# A tyrosine on an acidic helix: reading a YukD binding site

Let's start with one tyrosine. It stands on a helix of our target, with acidic side chains on either side and a greasy groove close by, and an antibody that lands here has to deal with all three. The target is YukD, a small ubiquitin-like protein of the WXG100 secretion system (Wss) from *Pseudobutyrivibrio xylanivorans*.

Target, YukD: MKDKMIIEFCWGDSRQDIEVPRSLTCDELIYSLNEGIGLGLDVNNPDSFSFSCDIAKGEIRGEKSLEDVGLMDGAVVRLVE

The starting binder is an antibody Fv, a VH paired with a VL.

Starting design, VH and VL: VH: QVQLVQSGAEVKKPGSSVKVSCKASGGTFSNFRISWVRQAPGQGLEWMGWIIPINGRTNYAQKFQGRVIITADESSNTAYMELNSLKSEDTAVYYCAKNEPGGFSSPFFYFLQPLDIWGQGTMVTVSS VL: DIVLTQTPLSLPVSLGDQASISCRSSQSLKYSFLTKNRHWYLQKPGQSPKLLIYKISNRYSGVPDRFSGSGSGTDFTLKISRVEAEDLGVYFCSQIGDKSRRTFGAGTKLELK

This is the structural model for those sequences.
Amino acid sequence: MKDKMIIEFCWGDSRQDIEVPRSLTCDELIYSLNEGIGLGLDVNNPDSFSFSCDIAKGEIRGEKSLEDVGLMDGAVVRLVE
Amino acid sequence: QVQLVQSGAEVKKPGSSVKVSCKASGGTFSNFRISWVRQAPGQGLEWMGWIIPINGRTNYAQKFQGRVIITADESSNTAYMELNSLKSEDTAVYYCAKNEPGGFSSPFFYFLQPLDIWGQGTMVTVSS
Amino acid sequence: DIVLTQTPLSLPVSLGDQASISCRSSQSLKYSFLTKNRHWYLQKPGQSPKLLIYKISNRYSGVPDRFSGSGSGTDFTLKISRVEAEDLGVYFCSQIGDKSRRTFGAGTKLELK
Repeated sequence: MKDKMIIEFCWGDSRQDIEVPRSLTCDELIYSLNEGIGLGLDVNNPDSFSFSCDIAKGEIRGEKSLEDVGLMDGAVVRLVE
Repeated sequence: QVQLVQSGAEVKKPGSSVKVSCKASGGTFSNFRISWVRQAPGQGLEWMGWIIPINGRTNYAQKFQGRVIITADESSNTAYMELNSLKSEDTAVYYCAKNEPGGFSSPFFYFLQPLDIWGQGTMVTVSS
Repeated sequence: DIVLTQTPLSLPVSLGDQASISCRSSQSLKYSFLTKNRHWYLQKPGQSPKLLIYKISNRYSGVPDRFSGSGSGTDFTLKISRVEAEDLGVYFCSQIGDKSRRTFGAGTKLELK
């Protein structure tokens, strides 16, 4: 429980609470949501989308963990295309 | 605990279709990710695809694209694998299996996890 | 899709021997988190496959400590320090590629000389 957080993921008009490890990397979050939800993102073209969050410390992308980019319980992460 | 029980053996003619069922007991079916894996006699394991029962999303191995349909029925806790246009080389034992949750609460993340619970297998024989 | 090449395909042993089985992925994966998700399964005669080692080196529940896994890059290895009769069967490696598609190696039959 303390090693995990619940974030709200928003895409289009949809949203869903998702429990994830604090140590999950941003790349793994993007890959898993893209594959599991079927977002249709071109992960080889990083300029075509972003995950935004008002409390994040920098880009939600790459090898940094969700915790390292400042995400915490209740963070709202939105897909921006 | 969690068990996956599959439908019984089937004998089919070339050109027909087969639909194998996989009923889950224990656990919460909507939280599973179910894979289908087949094994021809004396051969290795061949992954066919997966389904996420809660949203119906599937992913199929390239070899089976266009011939396989994987579905799930949450009301009966059952996943199905239908293989069409059967040939003699489709003779195999067909397994269903679920992914280990790996500490996630959502099956969106389970695809990386290993297959921890397997059904007993269903022999499908395709012969003239 | 990823091709996994297992070596050897047949491994004759005497009880008490050490055994080593290798698995090689046909390509590097773009994401580091994918390279960690490499697993080993054991299928004993007449049984369904069973999970043995997950995420390269973790033993699944009930797996004896004579089994160990390791790996780096495109290669990962299963070792048995002292083969026992219950260890006989076919070992399969497994990995998921960039397109969320699972692949198995062809299998290694561990059998008595």

Residues are numbered sequentially along each chain. Every complex here is a computed model, and whether a change helps or hurts is judged from those models, not from an experiment.

Our tyrosine is target Tyr31. Asp27, Glu28 and Glu35 are its acidic neighbors, and the groove is lined by Ile18, Val20, Leu29 and Leu33. In the starting model, VH Phe109 fills the groove, VL Phe33 lies over Asp27, Glu28 and Tyr31, and CDR-L3 runs along Tyr31 and Glu35. Each mutant below is built on the current lead, the best design up to that point.

## CDR-L3 beside target Tyr31

The first mutant is VL Ile96Leu, and it is predicted to bind better than the starting design. Ile96 makes no steady contact with the target, whereas Leu96 rests against target Tyr31. The two side chains are equal in size but branch differently, so shape is the likely reason. The gain comes despite the loss of two hydrogen bonds, from VL Lys30 to Asn44 and from the backbone of VL Asp98 to Tyr31. Leu96 joins the current lead.

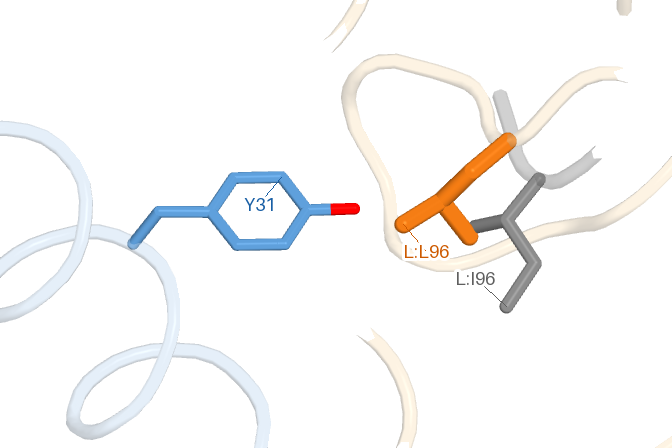
VL Ile96Leu beside target Tyr31, with the old side chain in gray, the new one in orange and the target in blue. Only one of the repeated predictions is pictured each time, with dashes for its possible hydrogen bonds; some don't hold up in repeat predictions, and the text doesn't count them.

Next comes a triple mutant, VH Arg33Leu + VH Gln113Asn + VL Lys99Gly. It outperforms the current lead in silico by a wide margin. The contacts don't explain why. Positions 33 and 113 have no steady contact before or after, and position 99 only grazes Tyr31 and Glu35 either way. Nearby, VH Phe111 shifts from Tyr31 to Gly36, and the VL Lys30 side chain now hydrogen-bonds to the backbone of Val43. No single swap can take the credit, and all three are carried forward.

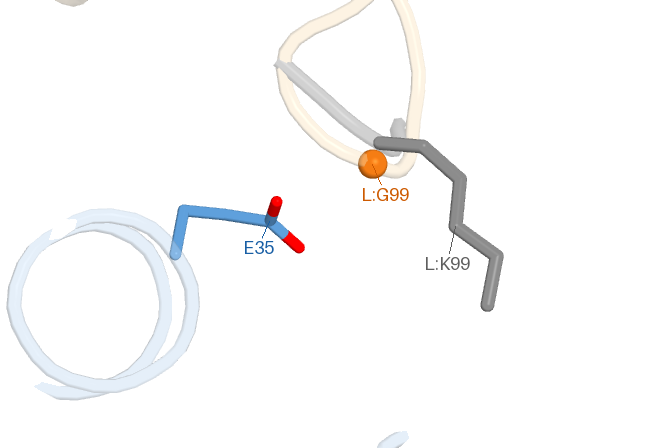
VL Lys99Gly, shown next to target Glu35.

On that new lead we try VH Ser106Glu + VL Leu96Ile + VL Asp98Glu. Predicted affinity is lower. Glu106 does find partners, touching Ile18 and hydrogen-bonding to the backbone of Glu19. But Ile96 again leaves Tyr31 untouched, and Glu98 only skims it, as Asp98 did. VH Phe108 and Phe109 also give up Leu33 and Leu24. The lost Leu96 contact may be part of the cost, though three swaps together can't prove it. The current lead stays.

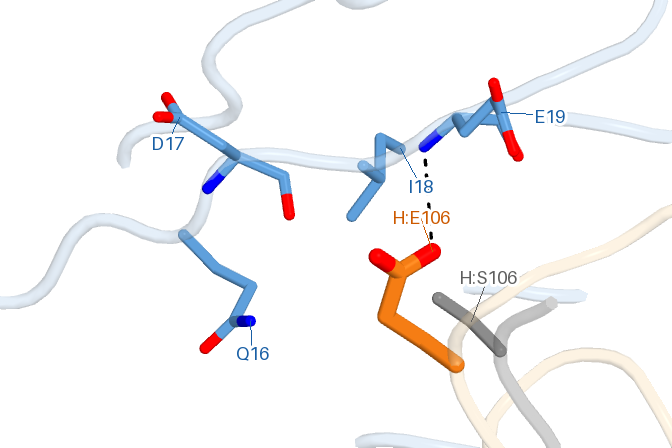
VH Ser106Glu near target Gln16, Asp17, Ile18 and Glu19.

## CDR-L1 over the helix

Now a single swap on the light chain, VL Phe33Glu. It is strongly disfavored by the calculation. In the current lead, Phe33 covers Asp27, Glu28 and Tyr31; Glu33 has no steady contact with any of them. The likely reason is charge, since this puts an acid beside two acids. The heavy chain shifts as well, with Phe108 losing Leu33 and Phe109 losing Leu24. Phe33 is kept.

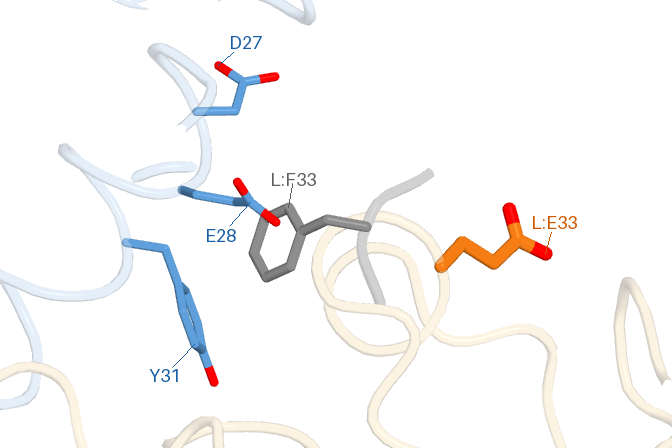
VL Phe33Glu facing target Asp27, Glu28 and Tyr31.

Two positions back in the same loop is VL Tyr31Arg. Be careful with the names here, because binder and target each have a Tyr31. This mutant is predicted to bind about as well as the current lead. VL Tyr31 touches only Asp27. Arg31 forms a salt bridge with Asp27, lies against target Tyr31, and hydrogen-bonds to Asn44 and to the backbone of Val43. That looks like a clear gain, yet VH Arg57, Phe108 and Phe111 each lose a contact elsewhere, which may cancel it. The swap is not adopted.

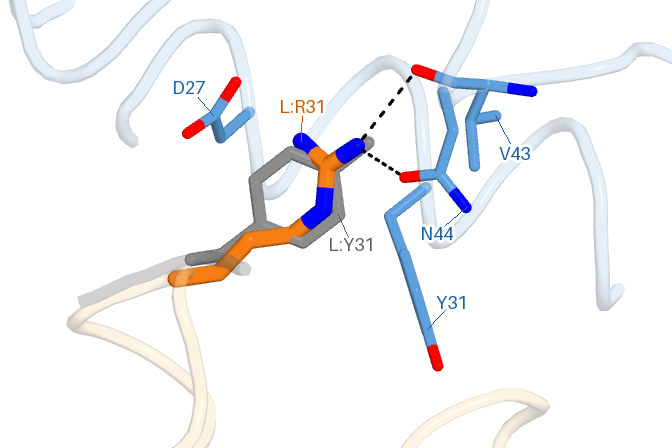
VL Tyr31Arg among target Asp27, Tyr31, Val43 and Asn44.

## Both chains along the helix

The next mutant is VH Leu112Thr + VL Leu96Ile + VL Ser100Lys, and it underperforms the current lead in silico. Leu112 lies against Glu28, while Thr112 reaches nothing. Ile96 loses Tyr31 once more. Ser100 makes a backbone hydrogen bond to Tyr31 and a side-chain one to Glu35; Lys100 swaps both for a salt bridge with Glu35 and packing against the two residues. An opposite charge suits Glu35 on paper, but here it may not repay what is lost around it. The lead is unchanged.

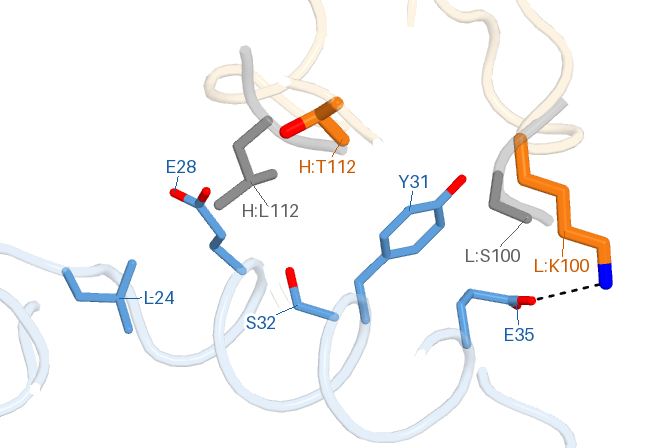
VL Ser100Lys and VH Leu112Thr near target Leu24, Glu28, Tyr31, Ser32 and Glu35.

Then we have VH Asn99Gln + VH Phe104Leu + VL Ser100Gly. This one is predicted to diminish binding. Position 99 has no steady contact in either form. Phe104 spans Pro21 and Leu24, but Leu104 keeps only Pro21. Gly100 holds the backbone hydrogen bond to Tyr31 and loses Glu35 altogether. Both contact losses fit side chains that have become smaller, although the model can't say which matters more. We stay with the current lead.

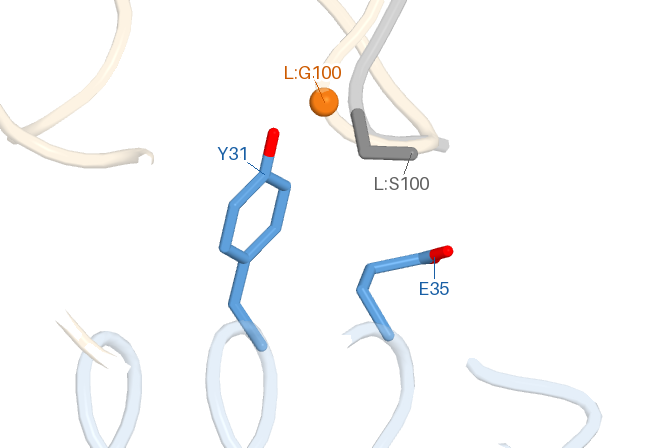
VL Ser100Gly beside target Tyr31 and Glu35.

Back to CDR-L1 with VL Phe33Pro. Predicted affinity falls, and plainly so. Curiously, Pro33 still touches Asp27, Glu28 and Tyr31, the same three residues as Phe33. What has gone is the aromatic ring, and a smaller side chain probably covers them less well. Farther off, VH Phe108 loses Gln16 and VL Lys30 loses its bond to the backbone of Val43. Phe33 remains in place.

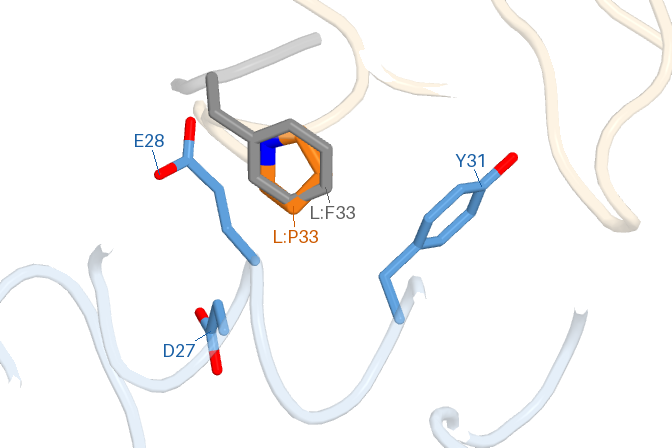
VL Phe33Pro over target Asp27, Glu28 and Tyr31.

VL Gly99Asn is a quieter case. The calculation sees practically no difference from the current lead. Glycine and asparagine both graze Tyr31 and Glu35 without settling on either, and no other contact changes. A small polar side chain seems to be tolerated here. With nothing gained, Gly99 stays.

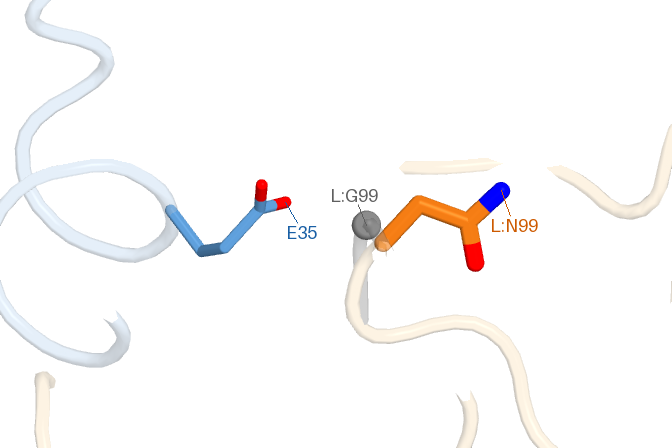
VL Gly99Asn near target Glu35.

## The groove and its acidic rim

The next mutant is VH Arg57Met + VH Phe109Met + VL Gly99Trp, and it is predicted to bind far worse. Arg57 hydrogen-bonds through its side chain to the backbone of Glu35 and lies against Ile37 and Gly38; Met57 keeps only Gly38. In the groove, Met109 holds Val20, Leu29, Ser32 and Leu33 but lets go of Ile18 and Leu24. Trp99 gains a backbone hydrogen bond to Tyr31. Methionine can't replace arginine's polar contact, which may explain part of the drop, but the three swaps aren't separated. None is kept.

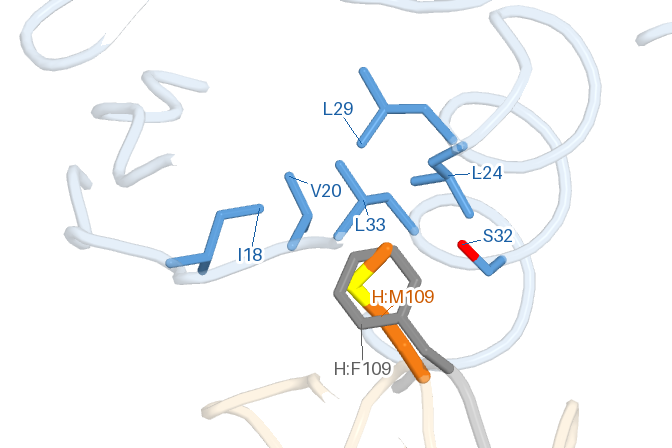
VH Phe109Met in the groove formed by target Ile18, Val20, Leu24, Leu29, Ser32 and Leu33.

VL Tyr31Phe removes a single hydroxyl. It performs on a par with the current lead in silico. Phe31 still touches Asp27 and adds target Tyr31 and Val43. The hydroxyl had no steady hydrogen bond to the target, so losing it probably costs little. The extra contacts bring no predicted gain either, and the lead keeps its tyrosine.

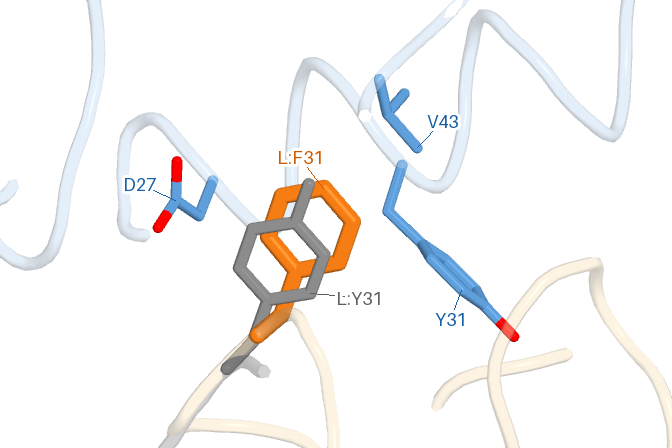
VL Tyr31Phe near target Asp27, Tyr31 and Val43.

Now VH Leu112Asp + VL Phe33Tyr + VL Leu96Pro. The calculation disfavors this combination heavily. Tyr33 looks comfortable, keeping all three of Phe33's contacts and adding a hydrogen bond to the backbone of Asp27. The trouble may lie with its partners. Asp112 leaves Glu28 for Tyr31, and Pro96 has no steady contact at all. An added acid near Glu28 is a plausible cost, but Tyr33 on its own remains untested. The current lead stands.

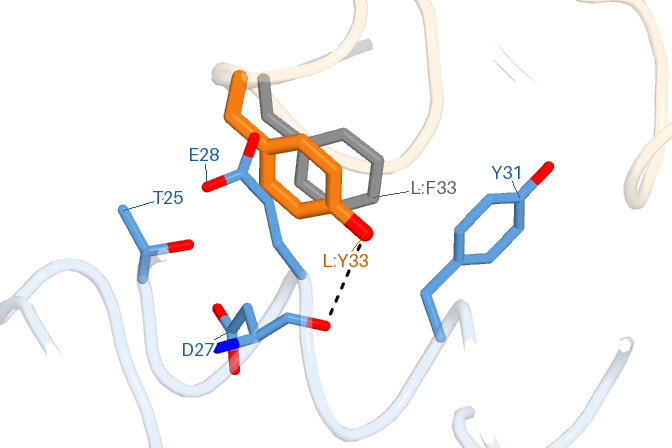
VL Phe33Tyr with target Thr25, Asp27, Glu28 and Tyr31.

Another triple follows, VH Phe108His + VL Ser32Arg + VL Phe33Ser. Predicted affinity is much lower. His108 keeps Gly36 and Ile37 but drops Gln16 and Leu33. Arg32 lies against Glu63, where Ser32 makes a hydrogen bond. Ser33 turns to Thr25 and Glu28, leaving Asp27 and Tyr31 uncovered. Two aromatic side chains give way to more polar ones, which probably hurts, though their shares can't be split. All three swaps are dropped.

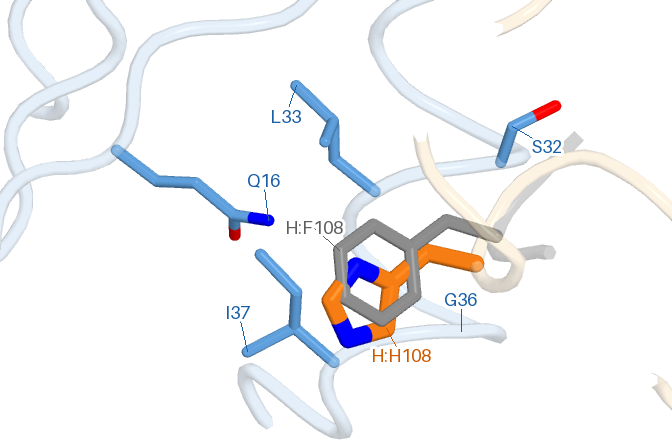
VH Phe108His near target Gln16, Ser32, Leu33, Gly36 and Ile37.

## CDR-H3 in the groove

Here the mutant is VH Phe104Pro + VH Phe109Leu + VL Gly97Ser, and it is predicted to bind worse. Pro104 leaves Pro21 and Leu24 and only brushes Glu19. Leu109, still hydrophobic but smaller, holds on to Val20 alone out of the whole groove. Ser97 preserves the backbone hydrogen bond to Tyr31. Lost bulk in the groove is the simplest reading, with the usual caution about combined swaps. The lead carries on as before.

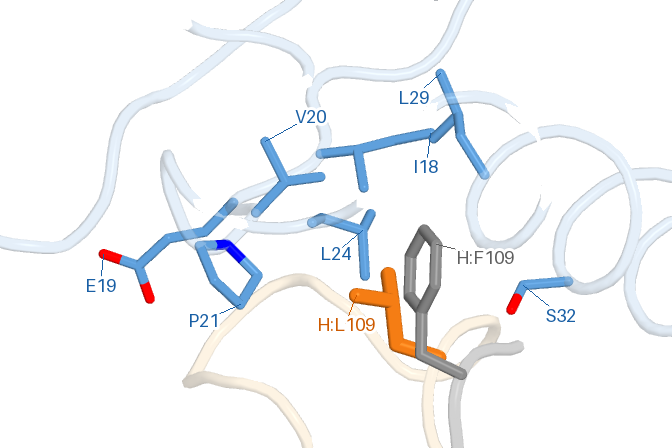
VH Phe109Leu among target Ile18, Glu19, Val20, Pro21, Leu24, Leu29 and Ser32.

Staying in this loop, we replace three aromatics at once: VH Phe104His + VH Phe109Met + VH Phe111Ser. The result is predicted to weaken binding severely. His104 still reaches Pro21 and Leu24. Met109 keeps Leu29, Ser32 and Leu33 but loses Ile18, Val20 and Leu24. Ser111 merely grazes Glu35, where Phe111 lies against both Glu35 and Gly36. Less hydrophobic surface is the likely common thread. The three phenylalanines stay.

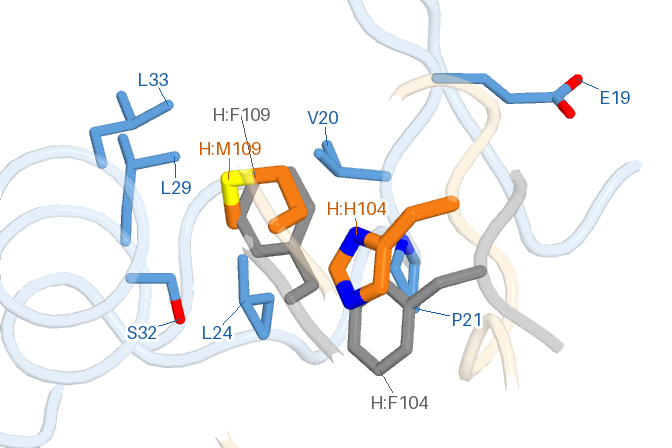
VH Phe109Met and VH Phe104His near target Glu19, Val20, Pro21, Leu24, Leu29, Ser32 and Leu33.

## CDR-L1 again, and the outer contacts

VL Phe33Ile tests a hydrophobic side chain with no ring. It is predicted to bind far worse. Ile33 keeps Glu28 and loses both Asp27 and Tyr31. VH Leu112 lets go of Glu28 too, and Phe108 and Phe109 each lose a leucine. Being hydrophobic doesn't seem to be enough at this position; the flat aromatic ring appears to matter. Phe33 holds its place.

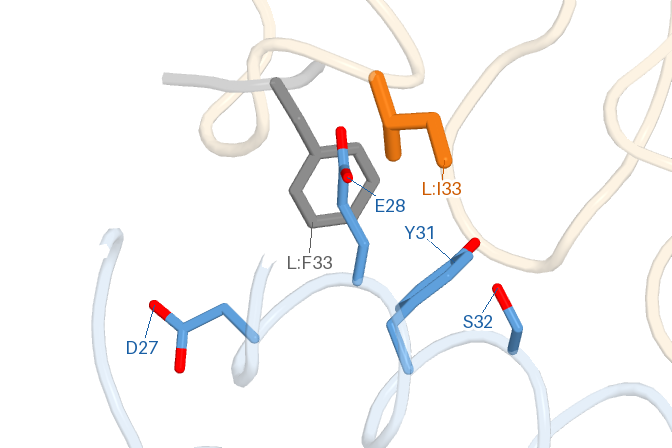
VL Phe33Ile over target Asp27, Glu28, Tyr31 and Ser32.

Next is VH Leu112Tyr + VL Tyr31Trp + VL Gly99Glu. This mutant is disfavored by the calculation, even though its contacts grow. Tyr112 hydrogen-bonds to Glu28 and also touches Tyr31. Trp31 spreads over Asp27, Ile30, Tyr31 and Val43. Glu99 only skims Tyr31 and Glu35. A negative charge near Glu35 may be the flaw, but the contacts don't settle it. The current lead is retained.

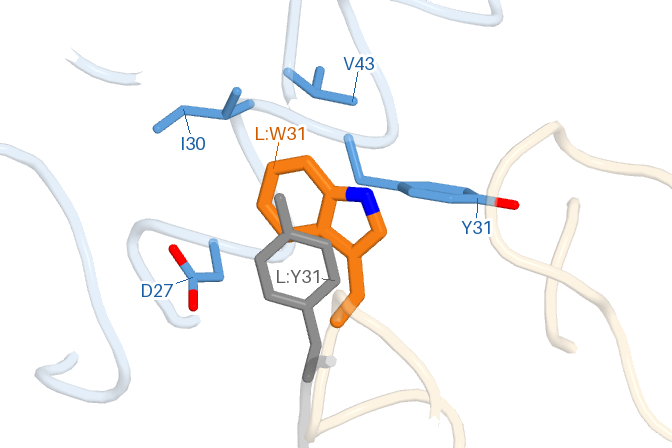
VL Tyr31Trp with target Asp27, Ile30, Tyr31 and Val43.

And then VH Gly103Tyr, a big side chain in place of none. Predicted binding is essentially level with the current lead. The backbone hydrogen bond to Lys4 survives, as a backbone contact can, and the new ring finds no steady partner. Small shifts elsewhere go both ways: VH Phe111 gains Tyr31 and Ser32 but loses Gly36. Gly103 is kept.

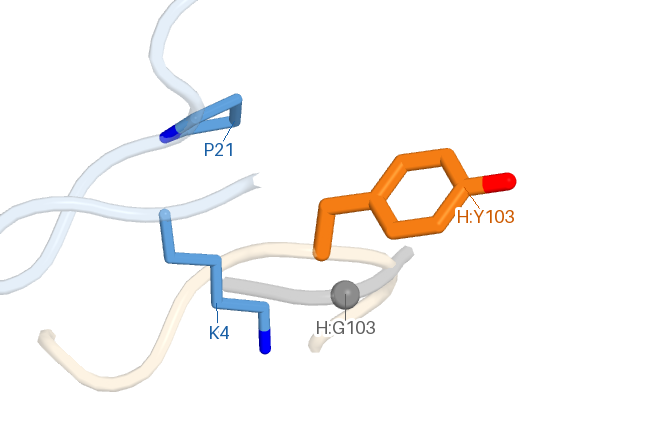
VH Gly103Tyr near target Lys4 and Pro21.

## The design we end with

That was the last mutant, so the best design overall is the one from the second round. It carries VH Arg33Leu, VH Gln113Asn, VL Ile96Leu and VL Lys99Gly, and it is predicted to bind far better than the starting design.

Final design, VH and VL: VH: QVQLVQSGAEVKKPGSSVKVSCKASGGTFSNFLISWVRQAPGQGLEWMGWIIPINGRTNYAQKFQGRVIITADESSNTAYMELNSLKSEDTAVYYCAKNEPGGFSSPFFYFLNPLDIWGQGTMVTVSS VL: DIVLTQTPLSLPVSLGDQASISCRSSQSLKYSFLTKNRHWYLQKPGQSPKLLIYKISNRYSGVPDRFSGSGSGTDFTLKISRVEAEDLGVYFCSQLGDGSRRTFGAGTKLELK

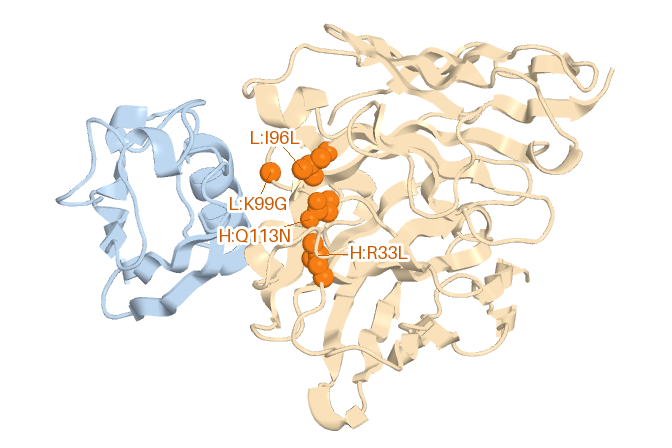
The whole final complex, with the target in pale blue, the binder in pale orange and the side chains that differ from the start as orange spheres.

## What this site wants from a binder

The clearest lesson is VL Phe33. The predictions favor an aromatic ring over Asp27, Glu28 and Tyr31: glutamate, proline and isoleucine each lose ground there as single swaps. Tyrosine keeps the contacts but was only seen in a losing combination.

In the groove, they favor large aromatics. VH Phe109 is the center, with Phe104, Phe108 and Phe111 around it, and every mutant that trims any of these is predicted to do worse. Those swaps always came in groups, so the share of each is unknown.

Beside target Tyr31, leucine at VL 96 is the better choice over isoleucine. Around Glu35, keeping VH Arg57 and VL Ser100 looks prudent, as does VH Leu112 against Glu28, though the evidence for these three comes only from combinations.

Some positions are forgiving. VL 31 accepts tyrosine, phenylalanine or arginine, VL 99 accepts glycine or asparagine, and VH 103 accepts glycine or tyrosine, all with little predicted change.

What to avoid? Above all, an acid at VL 33, facing Asp27 and Glu28; acids at VH 112 and VL 99 are suspect too, though not isolated. And don't simply count contacts: several mutants here gain them and are still predicted to bind no better, or worse.